Interviewer: The target is a MarR family DNA-binding transcriptional regulator from Schwartzia succinivorans: MTSIIDFINYIGVKIMQDNLAIAHSFGCLHRNAKAYIVDACRAWNLTYSEYVLLLRLYEEEGRSQEELAAELDLDKAAITRSIQLLEQKNFLRRETDAKDKRRKHLFVTEYARTQQNELQDILGTWVEYLSEGISKSEQDIVVQALTKLAVRSGEADFIGNVRKRIRKEVKRS

The starting binder is a nanobody: QVQLQESGGGLVQAGGSLRLSCAASGSVSSNNARTWYRQAPGKQREWVATMFGGSIANYASSVEGRFTLSRDNAKNTVYLQMNSLKPEDTAVYYCNLAKGSKEYWGQGTQVTVSS

Structure prediction before any mutation:
Amino acid sequence: MTSIIDFINYIGVKIMQDNLAIAHSFGCLHRNAKAYIVDACRAWNLTYSEYVLLLRLYEEEGRSQEELAAELDLDKAAITRSIQLLEQKNFLRRETDAKDKRRKHLFVTEYARTQQNELQDILGTWVEYLSEGISKSEQDIVVQALTKLAVRSGEADFIGNVRKRIRKEVKRS
Amino acid sequence: QVQLQESGGGLVQAGGSLRLSCAASGSVSSNNARTWYRQAPGKQREWVATMFGGSIANYASSVEGRFTLSRDNAKNTVYLQMNSLKPEDTAVYYCNLAKGSKEYWGQGTQVTVSS
């Protein structure tokens, strides 16, 4: 870098490269995690969506169908299909709410309980393998940064807030 | 309404084989999971194996390689082929079927493996 103009151009190229690297890394991690989980879950005949729902039930049983649909950003038909398949496969049961007969609460079955450690280990093993060669201090930074990004991405009207940034840039140019 | 009929238990010498059957009647699908449990005297009930749709099966580590699940869809029956039996396999074996939010159980069939 031999001039201020060259330095400014270099910084702009670096920022674009970093944005692409972030986007590509998220896509790669998600795609490969999903592929790994689907493969690992073959022994239980679980889809990716069913596995994710089941893990949330292991964390906290008794949640309503509506609460889980909202948490997983699923419409009513989609959550109902996953629950029906999990019932058929003997992973969960529904119990009718005492106060509202239209509400259902979800609980894991005895079979699901006997499989819990192995199913939870699927995700833990993936993380442990990927973390080989990454120092503890690097892992802590990654966890903190990813947590902040995930929280921000879940804000109300996230899509609209991001799109406003595009319109501002167009007006200034 | 679903009814399960277990059969095929009995007395066998160590190293021998038995085939258990779990016949289901009523409104059931081959996609409804069919699970075998066993319970020895004085012990908690333990999971043995589960058959899902599409011939997908999962086994407890204590029986993997020795026990095999199979299905006859025409008879709505799941079989548990038990080979290389050991005295520790002695138990009452129960068949379970999941449909909707209900589980259906058979009466159990005794398997006794003598040394």

Where do they meet?

Designer: The site spans target helix residues 42 to 44, 87 to 89 and several between Glu110 and Gln115, nearby loop residues such as Asn45 and Asn90, and the strand from Leu92 to Glu95. The nanobody uses its three binding loops, CDR1 to CDR3, and part of its framework. Numbering is sequential along each chain and follows no antibody scheme. Every structure and binding effect described here is computed, not measured.

Interviewer: What comes of changing the binder's Ser30 to Pro in CDR1 and Ser55 to Asp in CDR2?

Designer: The variant ranks higher and becomes the parent sequence. Neither position has a lasting target contact before or after. Elsewhere, binder Thr35 and the Ala98 backbone gain hydrogen bonds to target Asn90, and the Gly100 backbone gains one to target Glu87. Binder Ser101 loses its bond to that glutamate, and binder Asn31 leaves target Gln88. Proline may stiffen CDR1 in a useful shape, but neither substitution can be credited alone.

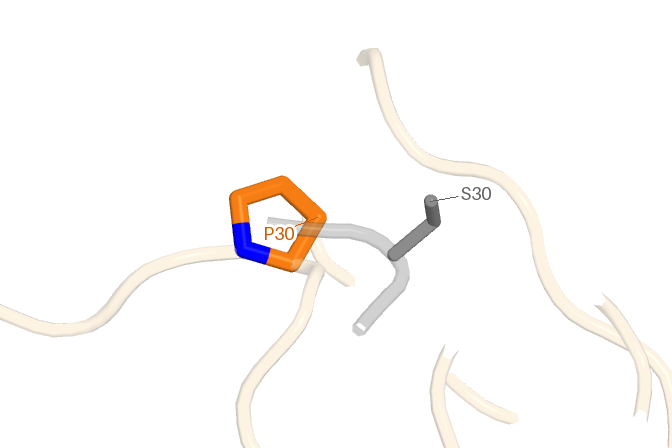
Ser30 to Pro, with no target residue near enough to draw; close-ups show the old side chain gray, the new orange and target residues blue. Only one of the repeated predictions is pictured each time, with dashes for its possible hydrogen bonds; the text goes by what most predictions agree on, which may be fewer bonds.

Interviewer: How about Ile56 to Leu in CDR2 with Gly100 to Ala in CDR3?

Designer: That pair is computed to be unfavorable and is dropped. Leucine rests against target Asn45 as isoleucine does. Gly100, however, makes backbone hydrogen bonds with target Glu87 and Arg94, whereas alanine only grazes Glu87. Binder Thr35, Tyr37 and Asn58 also lose hydrogen bonds. The loop may need glycine's conformational freedom, though the leucine could contribute.

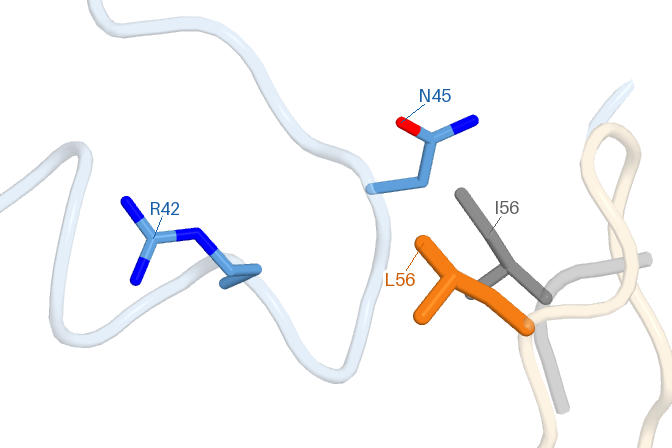
Ile56 to Leu beside target Arg42 and Asn45.

Interviewer: And Asn32 to Thr in CDR1 with Ser101 to Trp in CDR3?

Designer: They are predicted to be tolerated, with no gain, so the parent sequence stays. Either residue at 32 just brushes target Gln88. Ser101 pairs its backbone with that of target Arg94 and lies against Glu95, while tryptophan only skims Arg93 and Arg94. Binder Ala98 gains packing against target Asn90, but it is unclear whether that compensates.

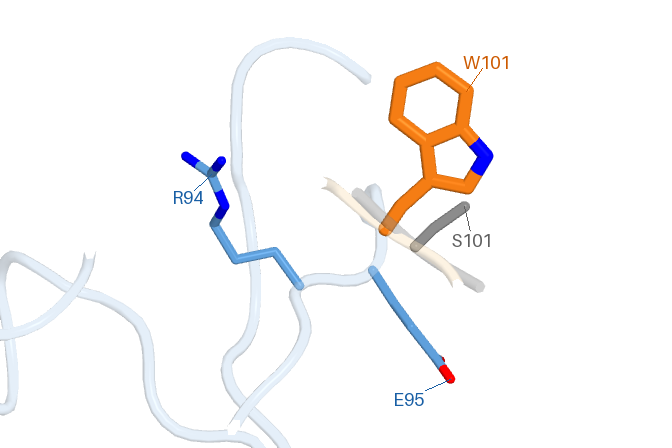
Ser101 to Trp near target Arg94 and Glu95.

Interviewer: What about Asn32 to Tyr together with Lys99 to Phe in CDR3?

Designer: This is a far poorer predicted binder. In the parent sequence, Asn32 and Lys99 lightly touch target Gln88 and Glu87, respectively; the variant cannot be placed reliably on the target. Two aromatic rings may crowd this polar edge, or the lysine's charge may be missed near the glutamate. Their effects cannot be separated.

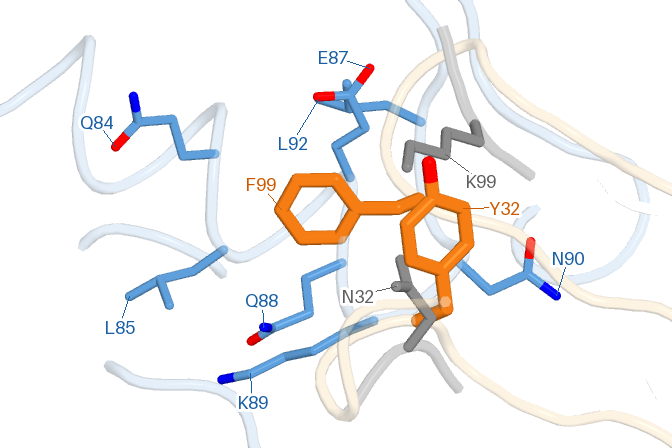
Asn32 to Tyr and Lys99 to Phe in the parent's pose, near target Glu87, Gln88 and Lys89.

Interviewer: What does Gly53 to Arg do in CDR2?

Designer: It is predicted to impair binding severely. Glycine sits just within reach of target Asn45, and with arginine no dependable complex emerges. A long, positive side chain may lack room here or be repelled by nearby target Lys89.

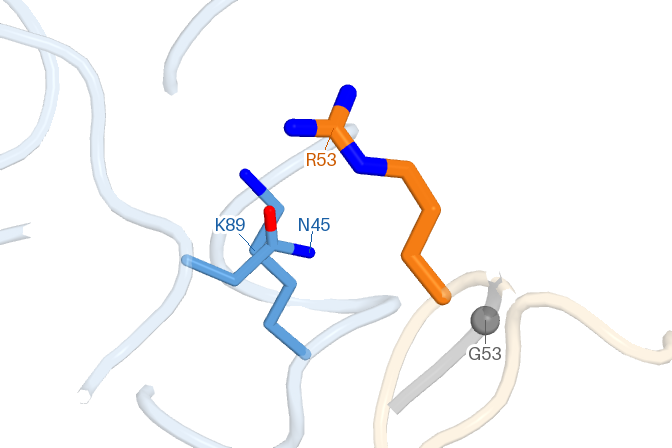
Gly53 to Arg in the parent's pose, with target Asn45 and Lys89.

Interviewer: And next door, Phe52 to Tyr?

Designer: That substitution is predicted to be advantageous, and it joins Pro30 and Asp55 in the parent sequence. Both rings nestle among target Trp44, Asn45, Lys89, Phe91 and Tyr111, but tyrosine adds a hydrogen bond to Tyr111. Keeping the aromatic packing while gaining a polar partner probably explains the benefit, even though binder Asn58 loses its hydrogen bond to the backbone of target Ala43.

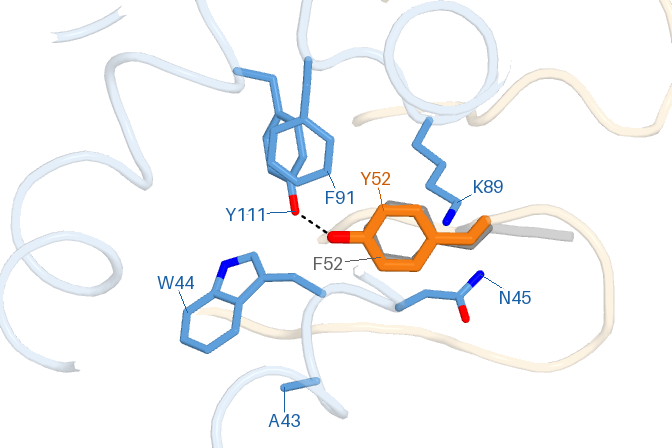
Phe52 to Tyr among target Trp44, Asn45, Lys89, Phe91 and Tyr111.

Interviewer: How does Ser101 to Thr fare?

Designer: It ranks far lower. Serine's backbone hydrogen-bonds to target Arg93 and Arg94, and the residue lies against Glu95; the threonine variant has no trustworthy placement. Threonine keeps the hydroxyl but branches next to the backbone, which might disturb this close approach to the target strand.

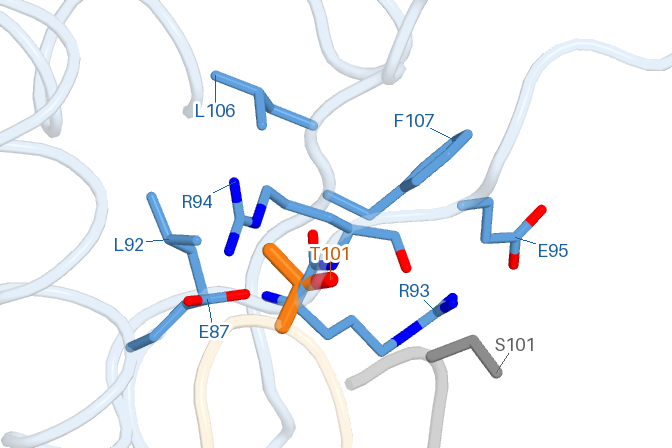
Ser101 to Thr in the parent's pose, along target Arg93, Arg94 and Glu95.

Interviewer: What happens with Thr50 to Arg in CDR2?

Designer: The change is computed to be strongly unfavorable. Threonine sits against target Tyr111, and arginine leaves the binding arrangement uncertain. Binder Thr35, Trp47 and Tyr52 also gather around that ring, so there is probably little space for a long side chain whose charge needs water or a partner.

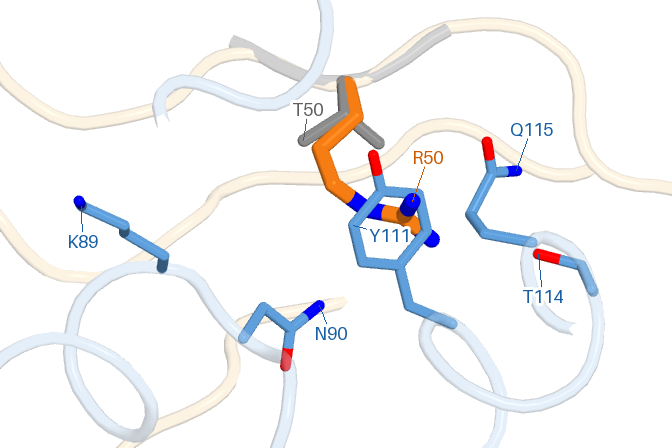
Thr50 to Arg in the parent's pose, near target Lys89, Asn90 and Tyr111.

Interviewer: And Asn58 to Thr, also in CDR2?

Designer: It makes a much poorer predicted binder. Asparagine rests on target Ala43, while the variant finds no convincing position. Threonine is shorter and branched, so it may fit differently, but that modest contact does not explain so large a drop.

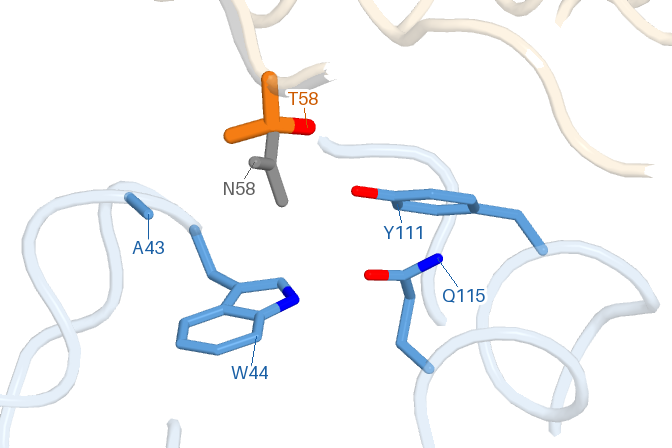
Asn58 to Thr in the parent's pose, near target Ala43, Trp44 and Tyr111.

Interviewer: In CDR1, what about Ala33 to Gly with Thr35 to Asn?

Designer: Together they are predicted to be very damaging. Ala33 forms a backbone hydrogen bond with target Gln88 and leans on Lys89, while Thr35 bonds to target Asn90 and touches Tyr111. The variant has no reliable bound structure. Glycine could loosen the loop and asparagine could misplace the polar group, and either might suffice.

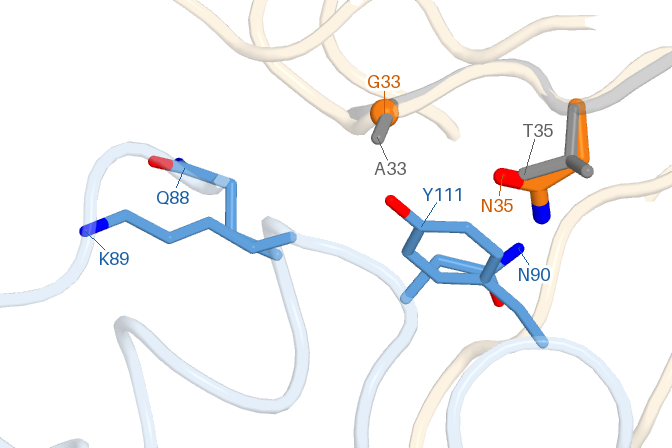
Ala33 to Gly and Thr35 to Asn in the parent's pose, facing target Gln88, Lys89, Asn90 and Tyr111.

Interviewer: What if Asn58 to Thr is combined with Ser101 to Glu?

Designer: That variant ranks far lower than the parent sequence. Asn58 normally meets target Ala43, and Ser101 the strand around target Arg94, but here no contacts can be assigned with confidence. Since Asn58 to Thr is already very damaging alone, this says little about glutamate.

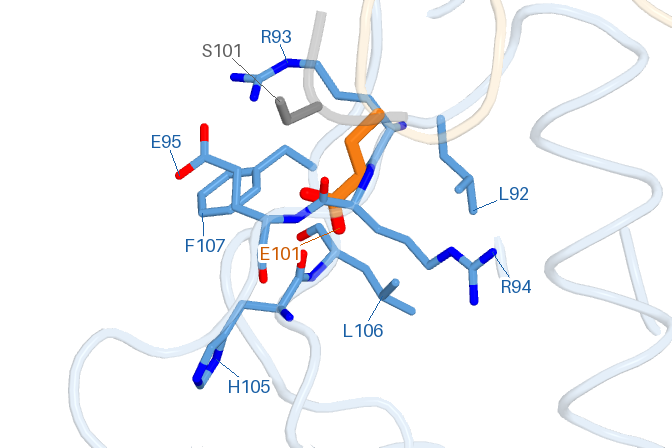
Ser101 to Glu in the parent's pose, by target Arg93, Arg94 and Glu95.

Interviewer: How about Arg34 to Lys in CDR1?

Designer: Predicted binding is essentially unchanged, and arginine stays. Neither residue holds a contact with the target, and both are positive, which plausibly makes the exchange easy to absorb.

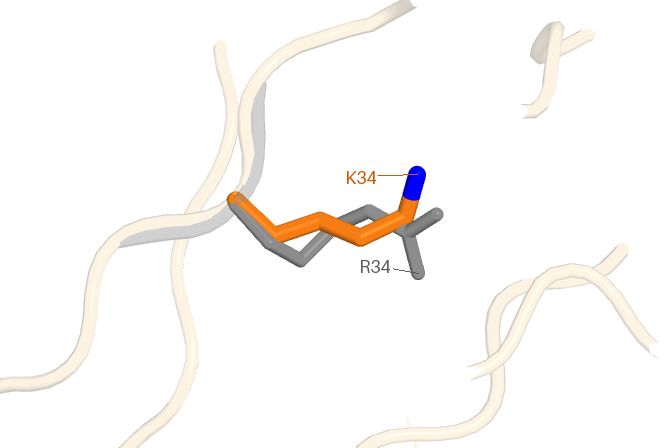
Arg34 to Lys, with no target residue close enough to show.

Interviewer: What does Ser101 to Gln do?

Designer: It is predicted to impair binding. Glutamine still lies against target Glu95, but serine's backbone hydrogen bonds to target Arg93 and Arg94 are gone. This suggests that a side chain can influence backbone pairing by shifting the loop, although the tryptophan variant loses pairing without an overall cost.

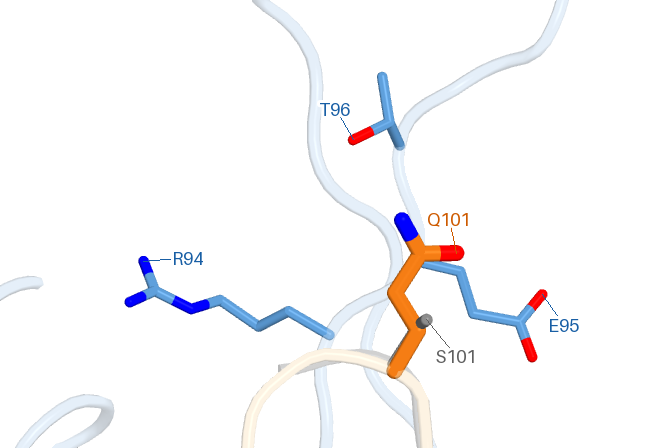
Ser101 to Gln beside target Arg94, Glu95 and Thr96.

Interviewer: And Tyr52 to Arg?

Designer: Arginine is computed to be highly unfavorable. Tyrosine fills the hollow lined by target Trp44, Phe91 and Tyr111 and hydrogen-bonds to the last; with arginine, the complex is poorly defined. Since phenylalanine also fits, the site appears to favor an aromatic ring, and target Lys89 may discourage a positive charge.

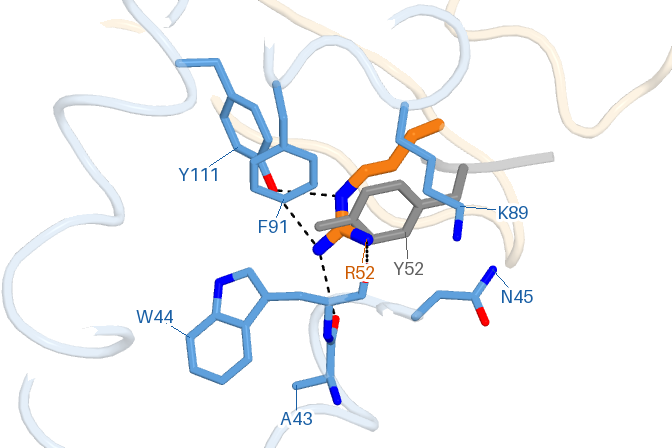
Tyr52 to Arg among target Trp44, Lys89, Phe91 and Tyr111.

Interviewer: What about Ser101 to Ala?

Designer: The result is a far poorer predicted binder. Serine's contacts along target Arg93 to Glu95 give way to an uncertain placement, although only a hydroxyl is removed. Yet threonine keeps a hydroxyl and also ranks far lower, while tryptophan is tolerated alongside Asn32 to Thr in an earlier parent sequence. Neither size nor polarity alone explains this position.

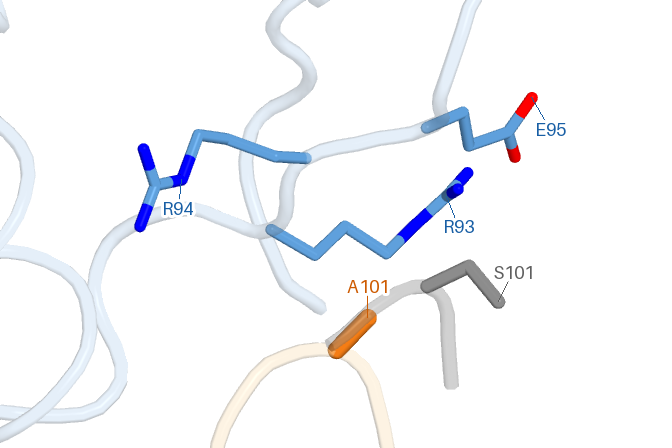
Ser101 to Ala next to target Arg93, Arg94 and Glu95.

Interviewer: How does Thr35 to Gln compare?

Designer: It ranks much lower. Threonine both hydrogen-bonds to target Asn90 and presses against Tyr111, whereas glutamine yields no credible bound arrangement. Its amide can form hydrogen bonds, but probably reaches too far to replace threonine's compact pairing of hydroxyl and methyl groups.

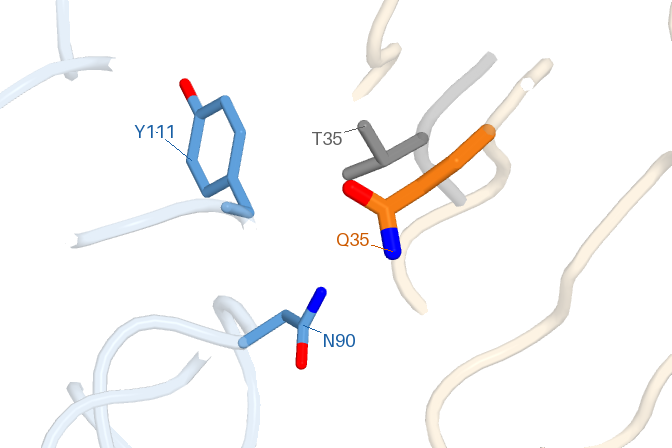
Thr35 to Gln with target Asn90 and Tyr111.

Interviewer: And Asn58 to Ser?

Designer: Serine is predicted to be severely damaging. Asparagine's contact with target Ala43 is replaced by an unresolved interface. Serine is unbranched, so branching cannot explain both this and the threonine result. Asparagine's length or amide may matter, though the contacts do not show how.

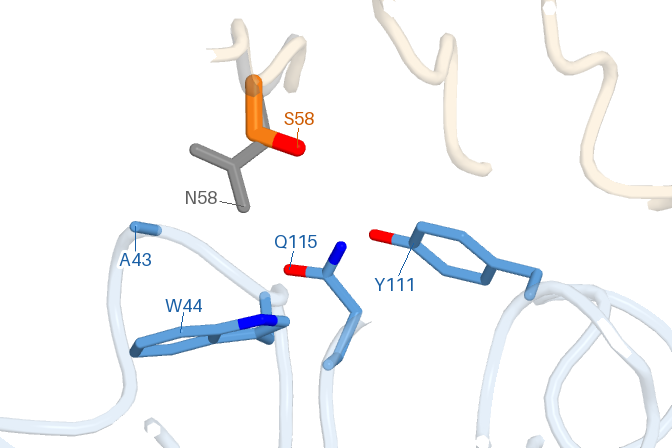
Asn58 to Ser in the parent's pose, near target Ala43, Trp44 and Tyr111.

Interviewer: What comes of Leu97 to Ile in CDR3?

Designer: It ranks about level with the parent sequence, which is kept. Both residues make only glancing contact with target Asn90, so rearranging this hydrophobic side chain presumably changes little at the interface.

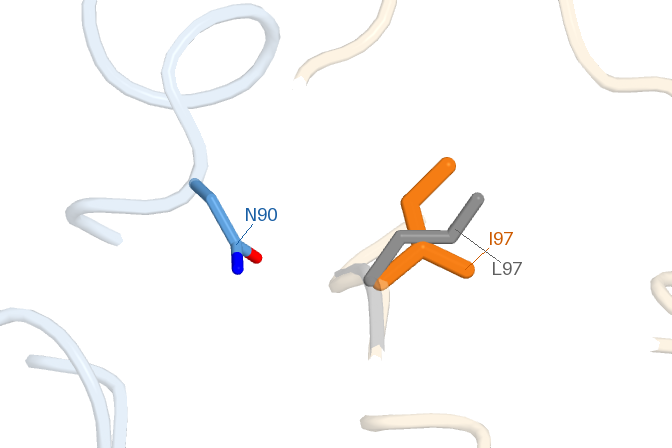
Leu97 to Ile beside target Asn90.

Interviewer: Which design is best overall?

Designer: The one carrying Ser30 to Pro, Ser55 to Asp and Phe52 to Tyr. It ranks far higher than the start, and its interface is predicted with moderate confidence.

Its sequence is: QVQLQESGGGLVQAGGSLRLSCAASGSVSPNNARTWYRQAPGKQREWVATMYGGDIANYASSVEGRFTLSRDNAKNTVYLQMNSLKPEDTAVYYCNLAKGSKEYWGQGTQVTVSS

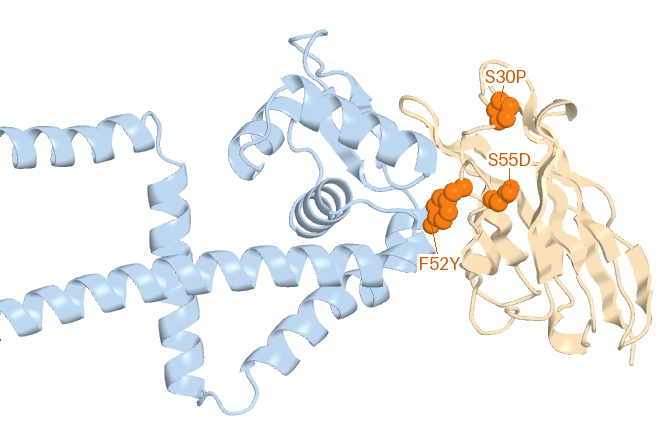
The final complex, with the target pale blue, the binder pale orange and side chains that differ from the start as orange spheres.

Interviewer: What does this target want from a binder?

Designer: The predictions favor an aromatic ring at binder position 52, preferably tyrosine, for its hydrogen bond to target Tyr111. Around that same target residue they favor compact threonines at 35 and 50, with asparagine kept at 58. Binder Thr35, Asn96 and the Ala98 backbone supply hydrogen bonds to target Asn90. Backbone pairing joins binder Ala33 to target Gln88, and binder Gly100 and Ser101 to target Arg94, with serine the safest choice at 101. Pro30 and Asp55 are favored as a pair despite making no lasting contact.

The framework also carries part of the modelled interface, though no variant probes it. Binder Arg45 forms a salt bridge with target Glu110, binder Tyr37 and Trp105 lie against that glutamate, and binder Trp47 covers target Tyr111, Thr114 and Gln115.

The predictions argue against arginine at 50, 52 or 53, glutamine at 35, and serine or threonine at 58. Conservative substitutions are tolerated at 34 and 97, which hardly engage the target, but at 58 and 101 even small changes can carry a large predicted cost.